The binder covered two neighboring patches on small ribosomal subunit protein eS24 from Nanoarchaeota. One was a loop with exposed hydrophobic side chains between two polar strands, and the other was a short helical stretch with an adjoining loop. All structures and binding effects described here were computed, and none was measured in a laboratory.

Target sequence: MEINIINREKNELFNREELVVKIDHKNEATPKRDDIKSKVAAMVGKDDKLVVVRKIITEYGKQSSKAYINVYDDQNLLLKLEPKHILKRNKIIQ

Starting binder: QSFLERQREEAIEALRNFRRNLDPGATEDQIEQVVRDFREKARGAKTIKELKKAFEEILDKYSQ

Structure prediction before any mutation:
């Protein structure tokens, strides 16, 4: 899969960057959250545990998806601000 | 001004979510008390840094 950052804004209030990425997965299976998370972490030079994939939207019958991702400076605000079900889905907590 | 107001609304919503995470059984009044405390602490904030200071103070207050 090929990932391109289509929007990247700093949210100073929450000490995080808010990303929108486009994922091209032509002739591939639907991307897994863990794979997107790892690739975006590498792209932005951050620990996987600082990257939260909020949602993934795949176009019906399409070869692309968008993902909405928060990248934090540290885990302090991440653990307080993200809903627990999102933290679990991102394997940040059990 | 419009940007600061948008950030204020984002902070308020984040505080509601934070309060619900602390206590899933929190009443609506308990959740809104966090918002009222923030509005008072953030009264007169004209910059994101001032807004952030108020936001962090409220997080600290309720994290004890």
């Amino acid at each position: 899969m090929e990932i391109n950052i289509i929007n990247r804004e700093k949210n100073e209030l929450f000490n995080r960057e808010e990303l929108v990425v486009k994922i091209d997965h032509k002739n591939e299976a639907t991307p897994k959250r863990d794979d997107i998370k790892s690739k975006v972490a590498a792209m932005v030079g951050k620990d996987d545990k600082l990257v939260v994939v909020r949602k993934i939207i795949t176009e019906y019958g399409k070869q692309s998806s968008k993902a909405y991702i928060n990248v934090y400076d540290d885990q302090n605000l991440l653990l307080k601000l993200e809903p627990k079900h999102i933290l679990k889905r991102n394997k940040i907590i059990q | 001004q419009s940007f600061l107001e948008r950030q204020r609304e984002e902070a308020i919503e984040a505080l509601r979510n934070f309060r619900r995470n602390l206590d899933p059984g929190a009443t609506e009044d308990q959740i809104e008390q966090v918002v009222r405390d923030f509005r008072e602490k953030a009264r007169g904030a004209k910059t994101i840094k001032e807004l952030k200071k108020a936001f962090e103070e409220i997080l600290d207050k309720y994290s004890q």

The 64-residue minibinder faced the target with helices 1 and 3. Each variant carried one binder edit and was compared with the baseline, the best design up to that point.

Leu59→Ile, in helix 3, was predicted to boost binding and entered the baseline. Leucine had grazed target Leu77, whereas isoleucine lightly touched target Lys80 and Leu81. The branching may have suited this hydrophobic edge, though such faint contacts explained little.

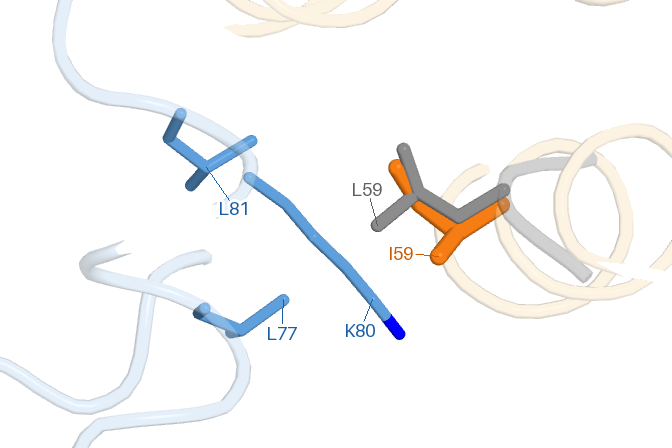
Leu59→Ile beside target Leu77, Lys80 and Leu81, with the old side chain gray, the new one orange and target residues blue. The close-ups each come from a single predicted structure, whose polar contacts are dashed; the text counts only contacts that most of the models share.

Lys52→Glu, in helix 3, ranked far worse. Lysine had packed on target Glu12 and Leu13 and hydrogen-bonded to Asn15 and the Glu12 backbone. Glutamate kept only glancing contact, probably because a shorter, negative side chain could not replace that hydrogen-bond donor.

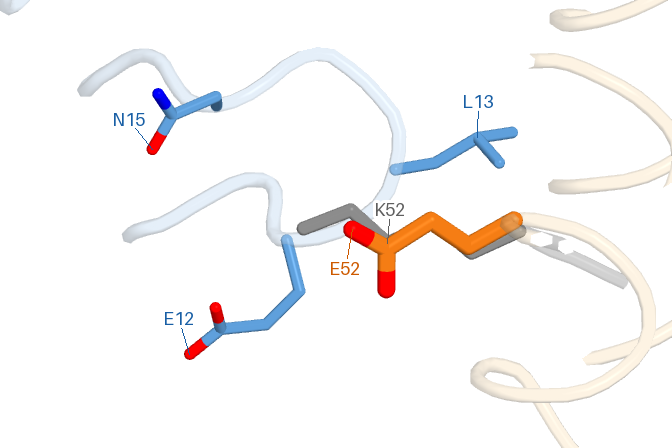
Lys52→Glu with target Glu12, Leu13 and Asn15.

Ala11→Phe, in helix 1, sharply decreased predicted affinity. Alanine had just reached target Leu13 and Phe14, and with phenylalanine the complex could not be modelled reliably. There was perhaps no room for a ring.

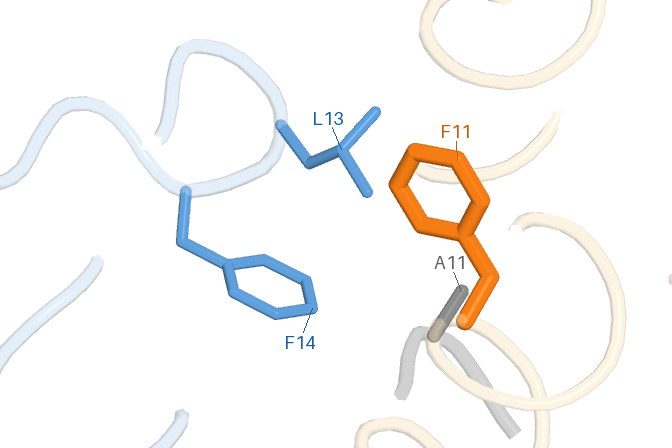
Ala11→Phe with target Leu13 and Phe14.

Phe55→Pro, in helix 3, was far inferior by the score. The ring had bridged both patches through target Leu13, Phe14 and Leu81, while proline packed only on Phe14. Binder Ala11 and Leu51 gained packing, but binder Glu10 lost its own and Lys52 lost both hydrogen bonds. Proline may also have distorted the helix.

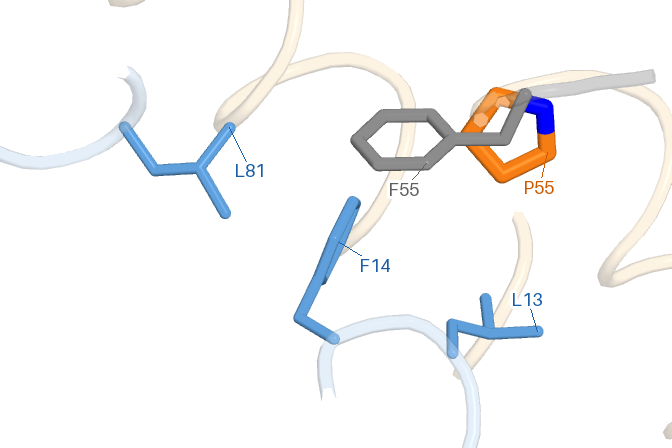
Phe55→Pro with target Leu13, Phe14 and Leu81.

Lys41→Ala, in helix 2, left predicted affinity essentially unchanged and was not kept. Neither side chain made lasting contact with the target.

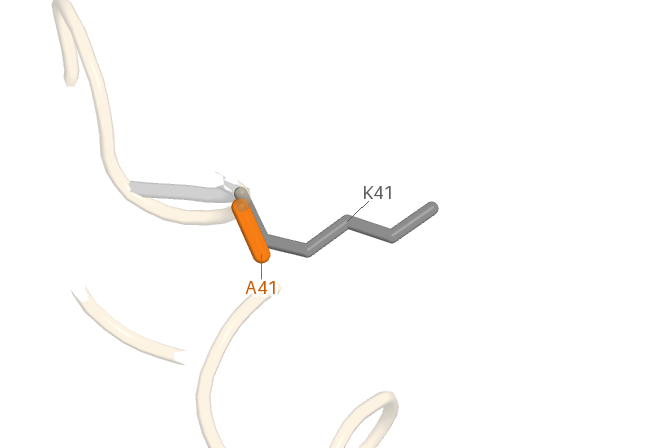
Lys41→Ala, with no target residue near enough to draw.

Asn21→Gly, in helix 1, was expected to reduce affinity. Asparagine had hydrogen-bonded to the backbone of target Lys80 and Glu82, and held Lys84 through packing and its own backbone. Glycine only brushed Lys84. New packing of binder Ile59 on target Lys80 apparently could not make up for the missing amide.

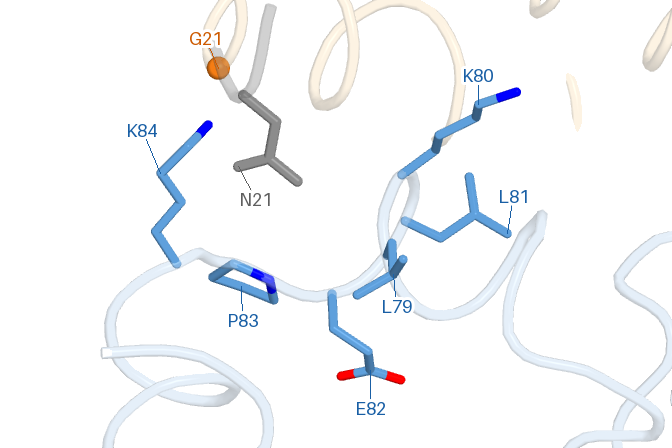
Asn21→Gly with target Leu79 through Lys84.

Phe18→His, in helix 1, was predicted to diminish binding greatly. Phenylalanine had packed on target Lys80, whose long hydrocarbon stem can support a nonpolar ring. Histidine hydrogen-bonded to that residue's backbone instead, while binder Asn21 lost its bond there. Although binder Ile59 gained packing on the lysine, the polar contact seemed a poor exchange.

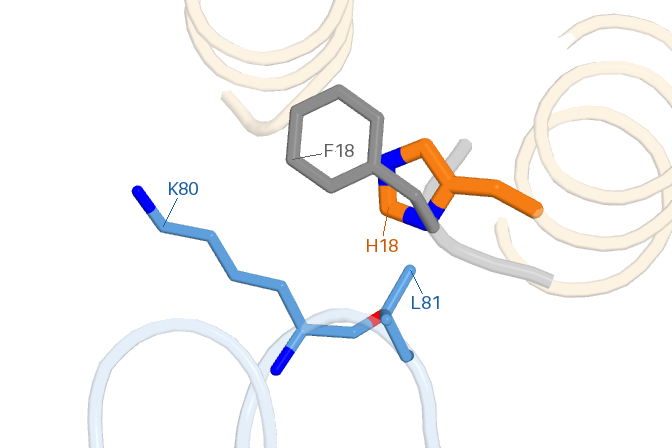
Phe18→His with target Lys80 and Leu81.

With Phe55→Ala, predicted affinity decreased steeply. No dependable binding arrangement emerged once the ring against target Leu13, Phe14 and Leu81 was gone. Since alanine favors helices, the earlier proline result probably reflected lost hydrophobic bulk as well as any strain.

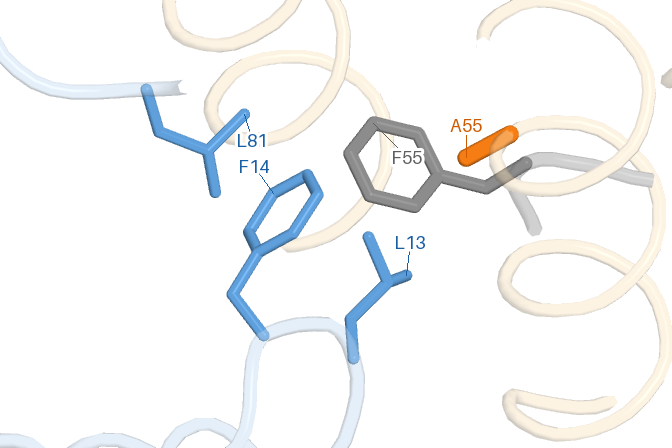
Phe55→Ala with target Leu13, Phe14 and Leu81.

Phe18→Gln ranked much worse. Glutamine scarcely reached target Lys80, and again binder Ile59 gained packing on that lysine while binder Asn21 lost its bond to the backbone. Both polar replacements suggested that the phenyl ring supplied packing and helped position the neighboring asparagine.

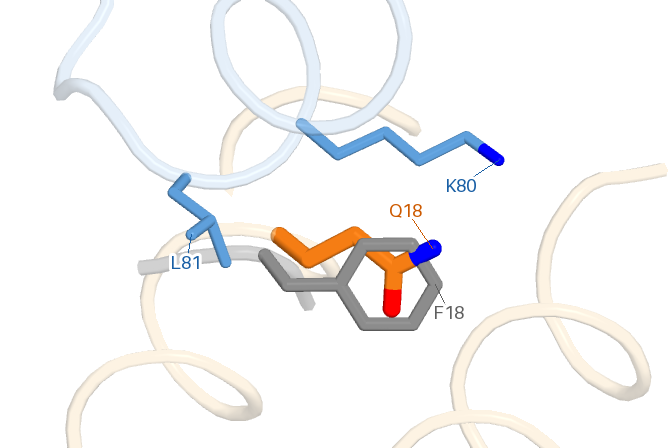
Phe18→Gln with target Lys80 and Leu81.

Ala14→Thr, in helix 1, was expected to enhance affinity and joined Ile59 in the baseline. Alanine had packed on target Phe14 alone, whereas threonine also reached Leu81, plausibly filling a small gap between the patches.

Nearby contacts shifted too. Binder Gln7 and Ala11 gained packing on target Leu13 and Phe14, respectively. Binder Glu10 traded its hydrogen bond to target Asn11 for a salt bridge with Arg16, and binder Asn21 lost its backbone bond to target Lys84. The benefit could have come partly from this resettling.

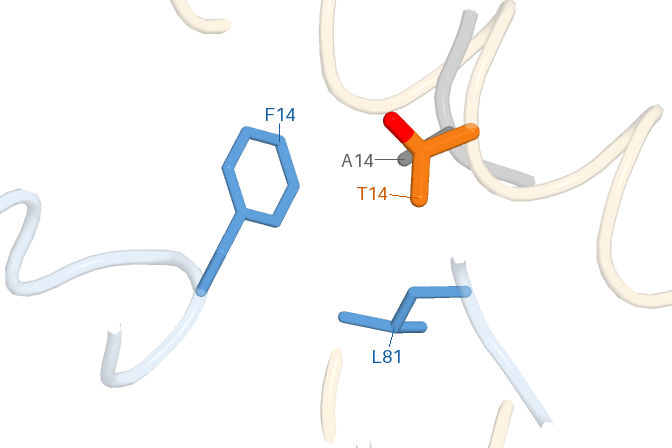
Ala14→Thr with target Phe14 and Leu81.

Ile48→Phe, in helix 3, was inferior by the score. The ring packed on target Glu12 and Leu13, which isoleucine had only skimmed. However, binder Gln7 lost its hydrogen bond to target Asn11, and binder Glu10 lost both its salt bridge to target Arg16 and its unfavorable proximity to Glu18. The added bulk may have nudged helix 1 away from those strands.

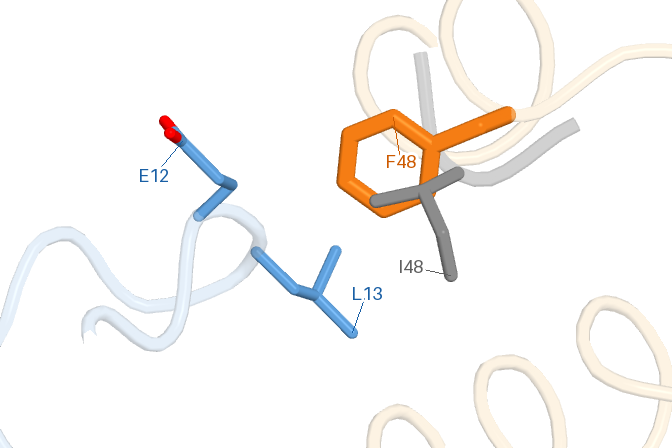
Ile48→Phe with target Glu12 and Leu13.

Lys53→Ala, in helix 3, ranked about level with the baseline, which stayed as it was. Despite lying next to binder Lys52, this position had no persistent target contact with either residue.

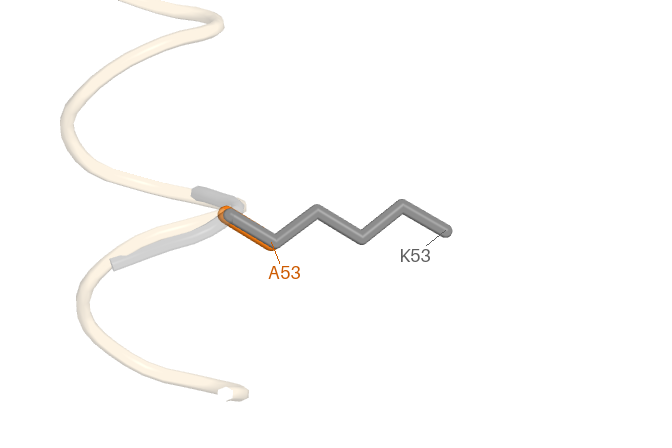
Lys53→Ala, with no target residue in drawing range.

Leu22→Val, in helix 1, made no appreciable difference to predicted binding and was set aside. Leucine had no stable partner on the target, and valine's faint touch on target Lys80 was presumably too small to matter.

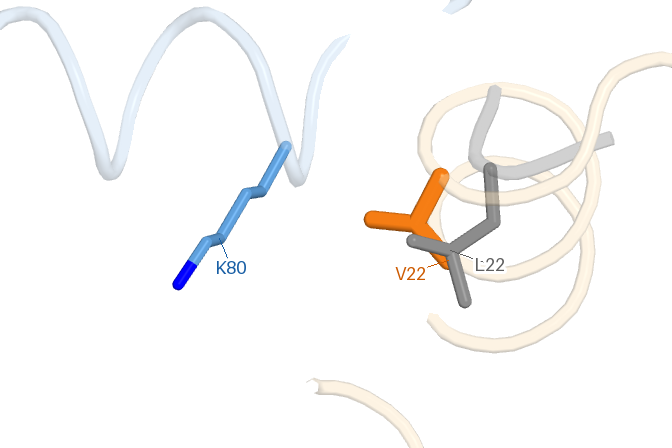
Leu22→Val with target Lys80.

Lys52→Arg was predicted to diminish binding. Arginine still packed on target Leu13, but lost the packing on Glu12 and the hydrogen bonds to its backbone and to Asn15. Positive charge alone therefore seemed insufficient. Read alongside the glutamate variant, this pointed to lysine's particular reach and compact amino tip.

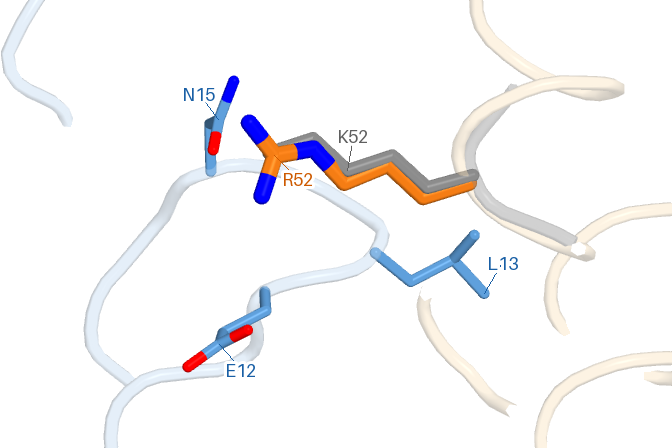
Lys52→Arg with target Glu12, Leu13 and Asn15.

Glu10→Arg, in helix 1, scored about the same as the baseline and was not adopted. Glutamate had formed a salt bridge with target Arg16 while lying near the like-charged Glu18. Arginine reversed this, pairing with Glu18 and approaching Arg16, and still packed on target Phe14. The two arrangements appeared roughly equivalent, even though binder Gln7 and Ala11 lost their packing.

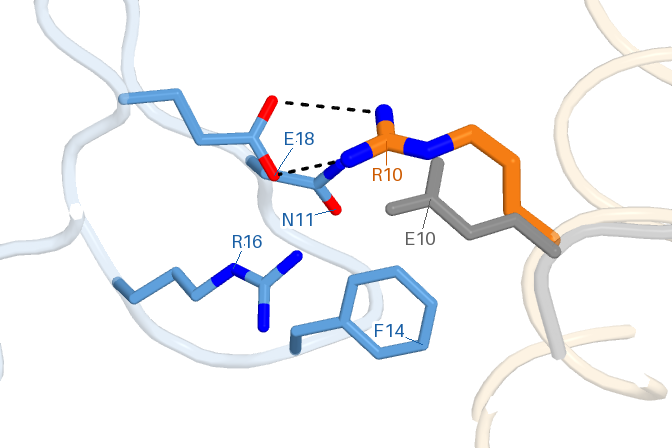
Glu10→Arg with target Asn11, Phe14, Arg16 and Glu18.

Glu10→Leu was expected to reduce affinity substantially. Leucine preserved the packing on target Phe14 but could pair with neither Arg16 nor Glu18, and binder Gln7 came off target Leu13. Removing the like-charge contact apparently did not compensate for losing the salt bridge.

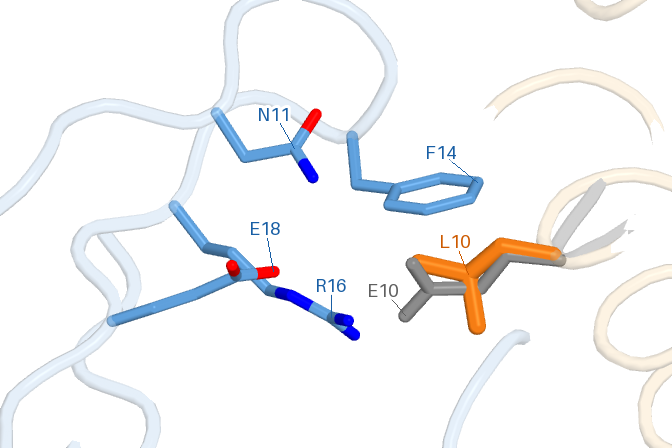
Glu10→Leu with target Asn11, Phe14, Arg16 and Glu18.

Glu10→Trp ranked far below the baseline. The model gave no trustworthy placement of the binder, so new contacts could not be read. A bulky, uncharged ring was plausibly a poor substitute for the charge beside target Arg16 and Glu18.

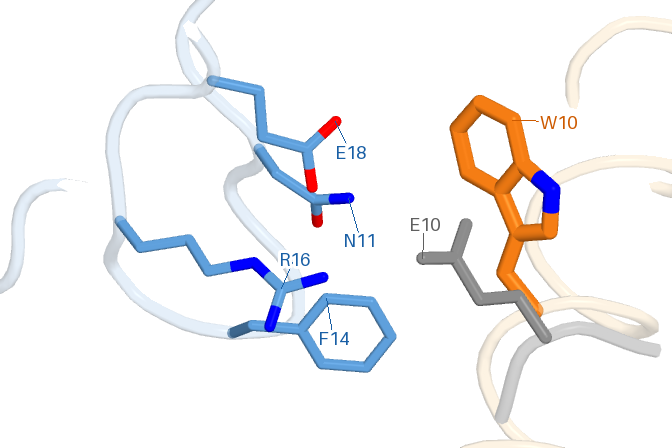
Glu10→Trp with target Asn11, Phe14, Arg16 and Glu18.

Ile48→Tyr brought a large decrease in predicted affinity. In place of isoleucine's light touch, tyrosine packed on target Glu12 and Leu13 and hydrogen-bonded to both backbones and to Asn11. Only binder Gln7's packing on target Leu13 was lost, so the contacts did not account for the drop. As with phenylalanine, a ring here may have disturbed the fit of helix 1.

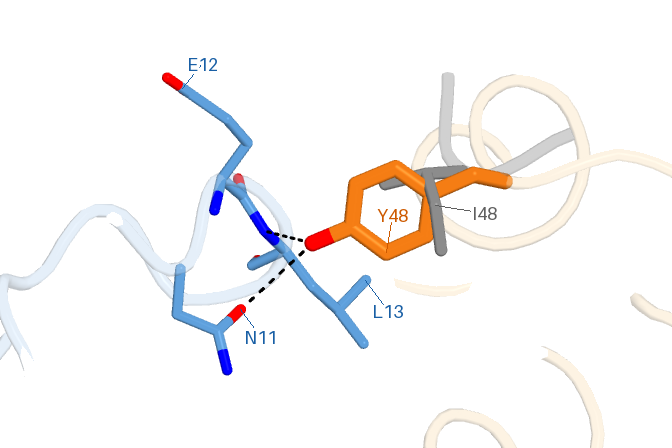
Ile48→Tyr with target Asn11, Glu12 and Leu13.

Glu10→His was much inferior by the score. Histidine packed on target Phe14 but made no salt bridge, and binder Gln7 and Ala11 lost their packing. Arginine had incurred those same packing losses without penalty, which suggested that the missing ion pair with this mostly neutral side chain was the problem.

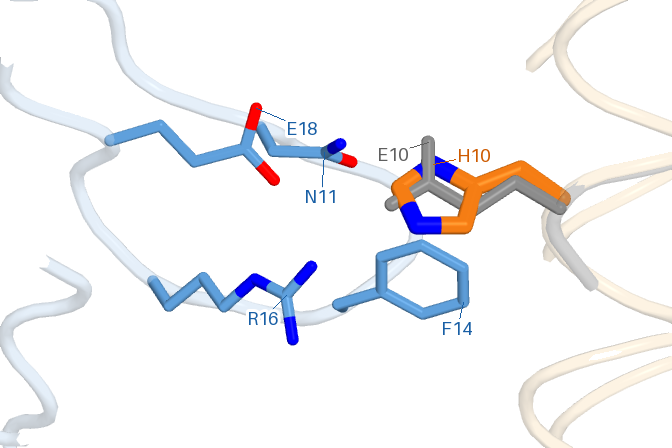
Glu10→His with target Asn11, Phe14, Arg16 and Glu18.

The best design combined Leu59→Ile and Ala14→Thr. It ranked far better than the start, and its interface was predicted with confidence.

Final binder: QSFLERQREEAIETLRNFRRNLDPGATEDQIEQVVRDFREKARGAKTIKELKKAFEEIIDKYSQ

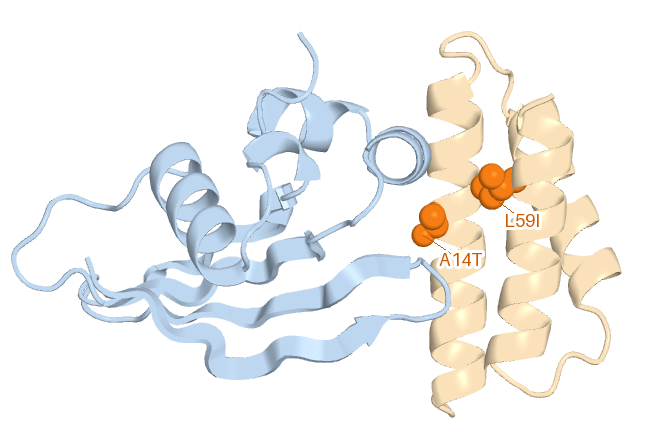
The final complex, with the target pale blue, the binder pale orange and the side chains that differ from the start as orange spheres.

The predictions favored a closely fitted hydrophobic center over target Leu13, Phe14 and Leu81. On the binder, this meant a large nonpolar ring at Phe55, a small residue at Ala11 and modest branched side chains at Thr14 and Ile59. Binder Phe18 extended the packing onto target Lys80.

Around that center, the predictions favored specific polar partners. Binder Lys52 served target Asn15 and the Glu12 backbone, while the amide of binder Asn21 bonded to the backbone of target Leu79, Lys80 and Glu82. Binder position 10 did best with a charge, of either sign, able to pair with target Arg16 or Glu18. Binder Gln7, Asn17 and Ser63 also contacted the target but were never varied, and positions 22, 41 and 53 tolerated the edits tried.

The changes to avoid, by these predictions, were aromatic rings at binder positions 11 and 48, loss of the phenyl rings at 18 and 55, uncharged residues at 10, glycine at 21, and glutamate or even arginine at 52.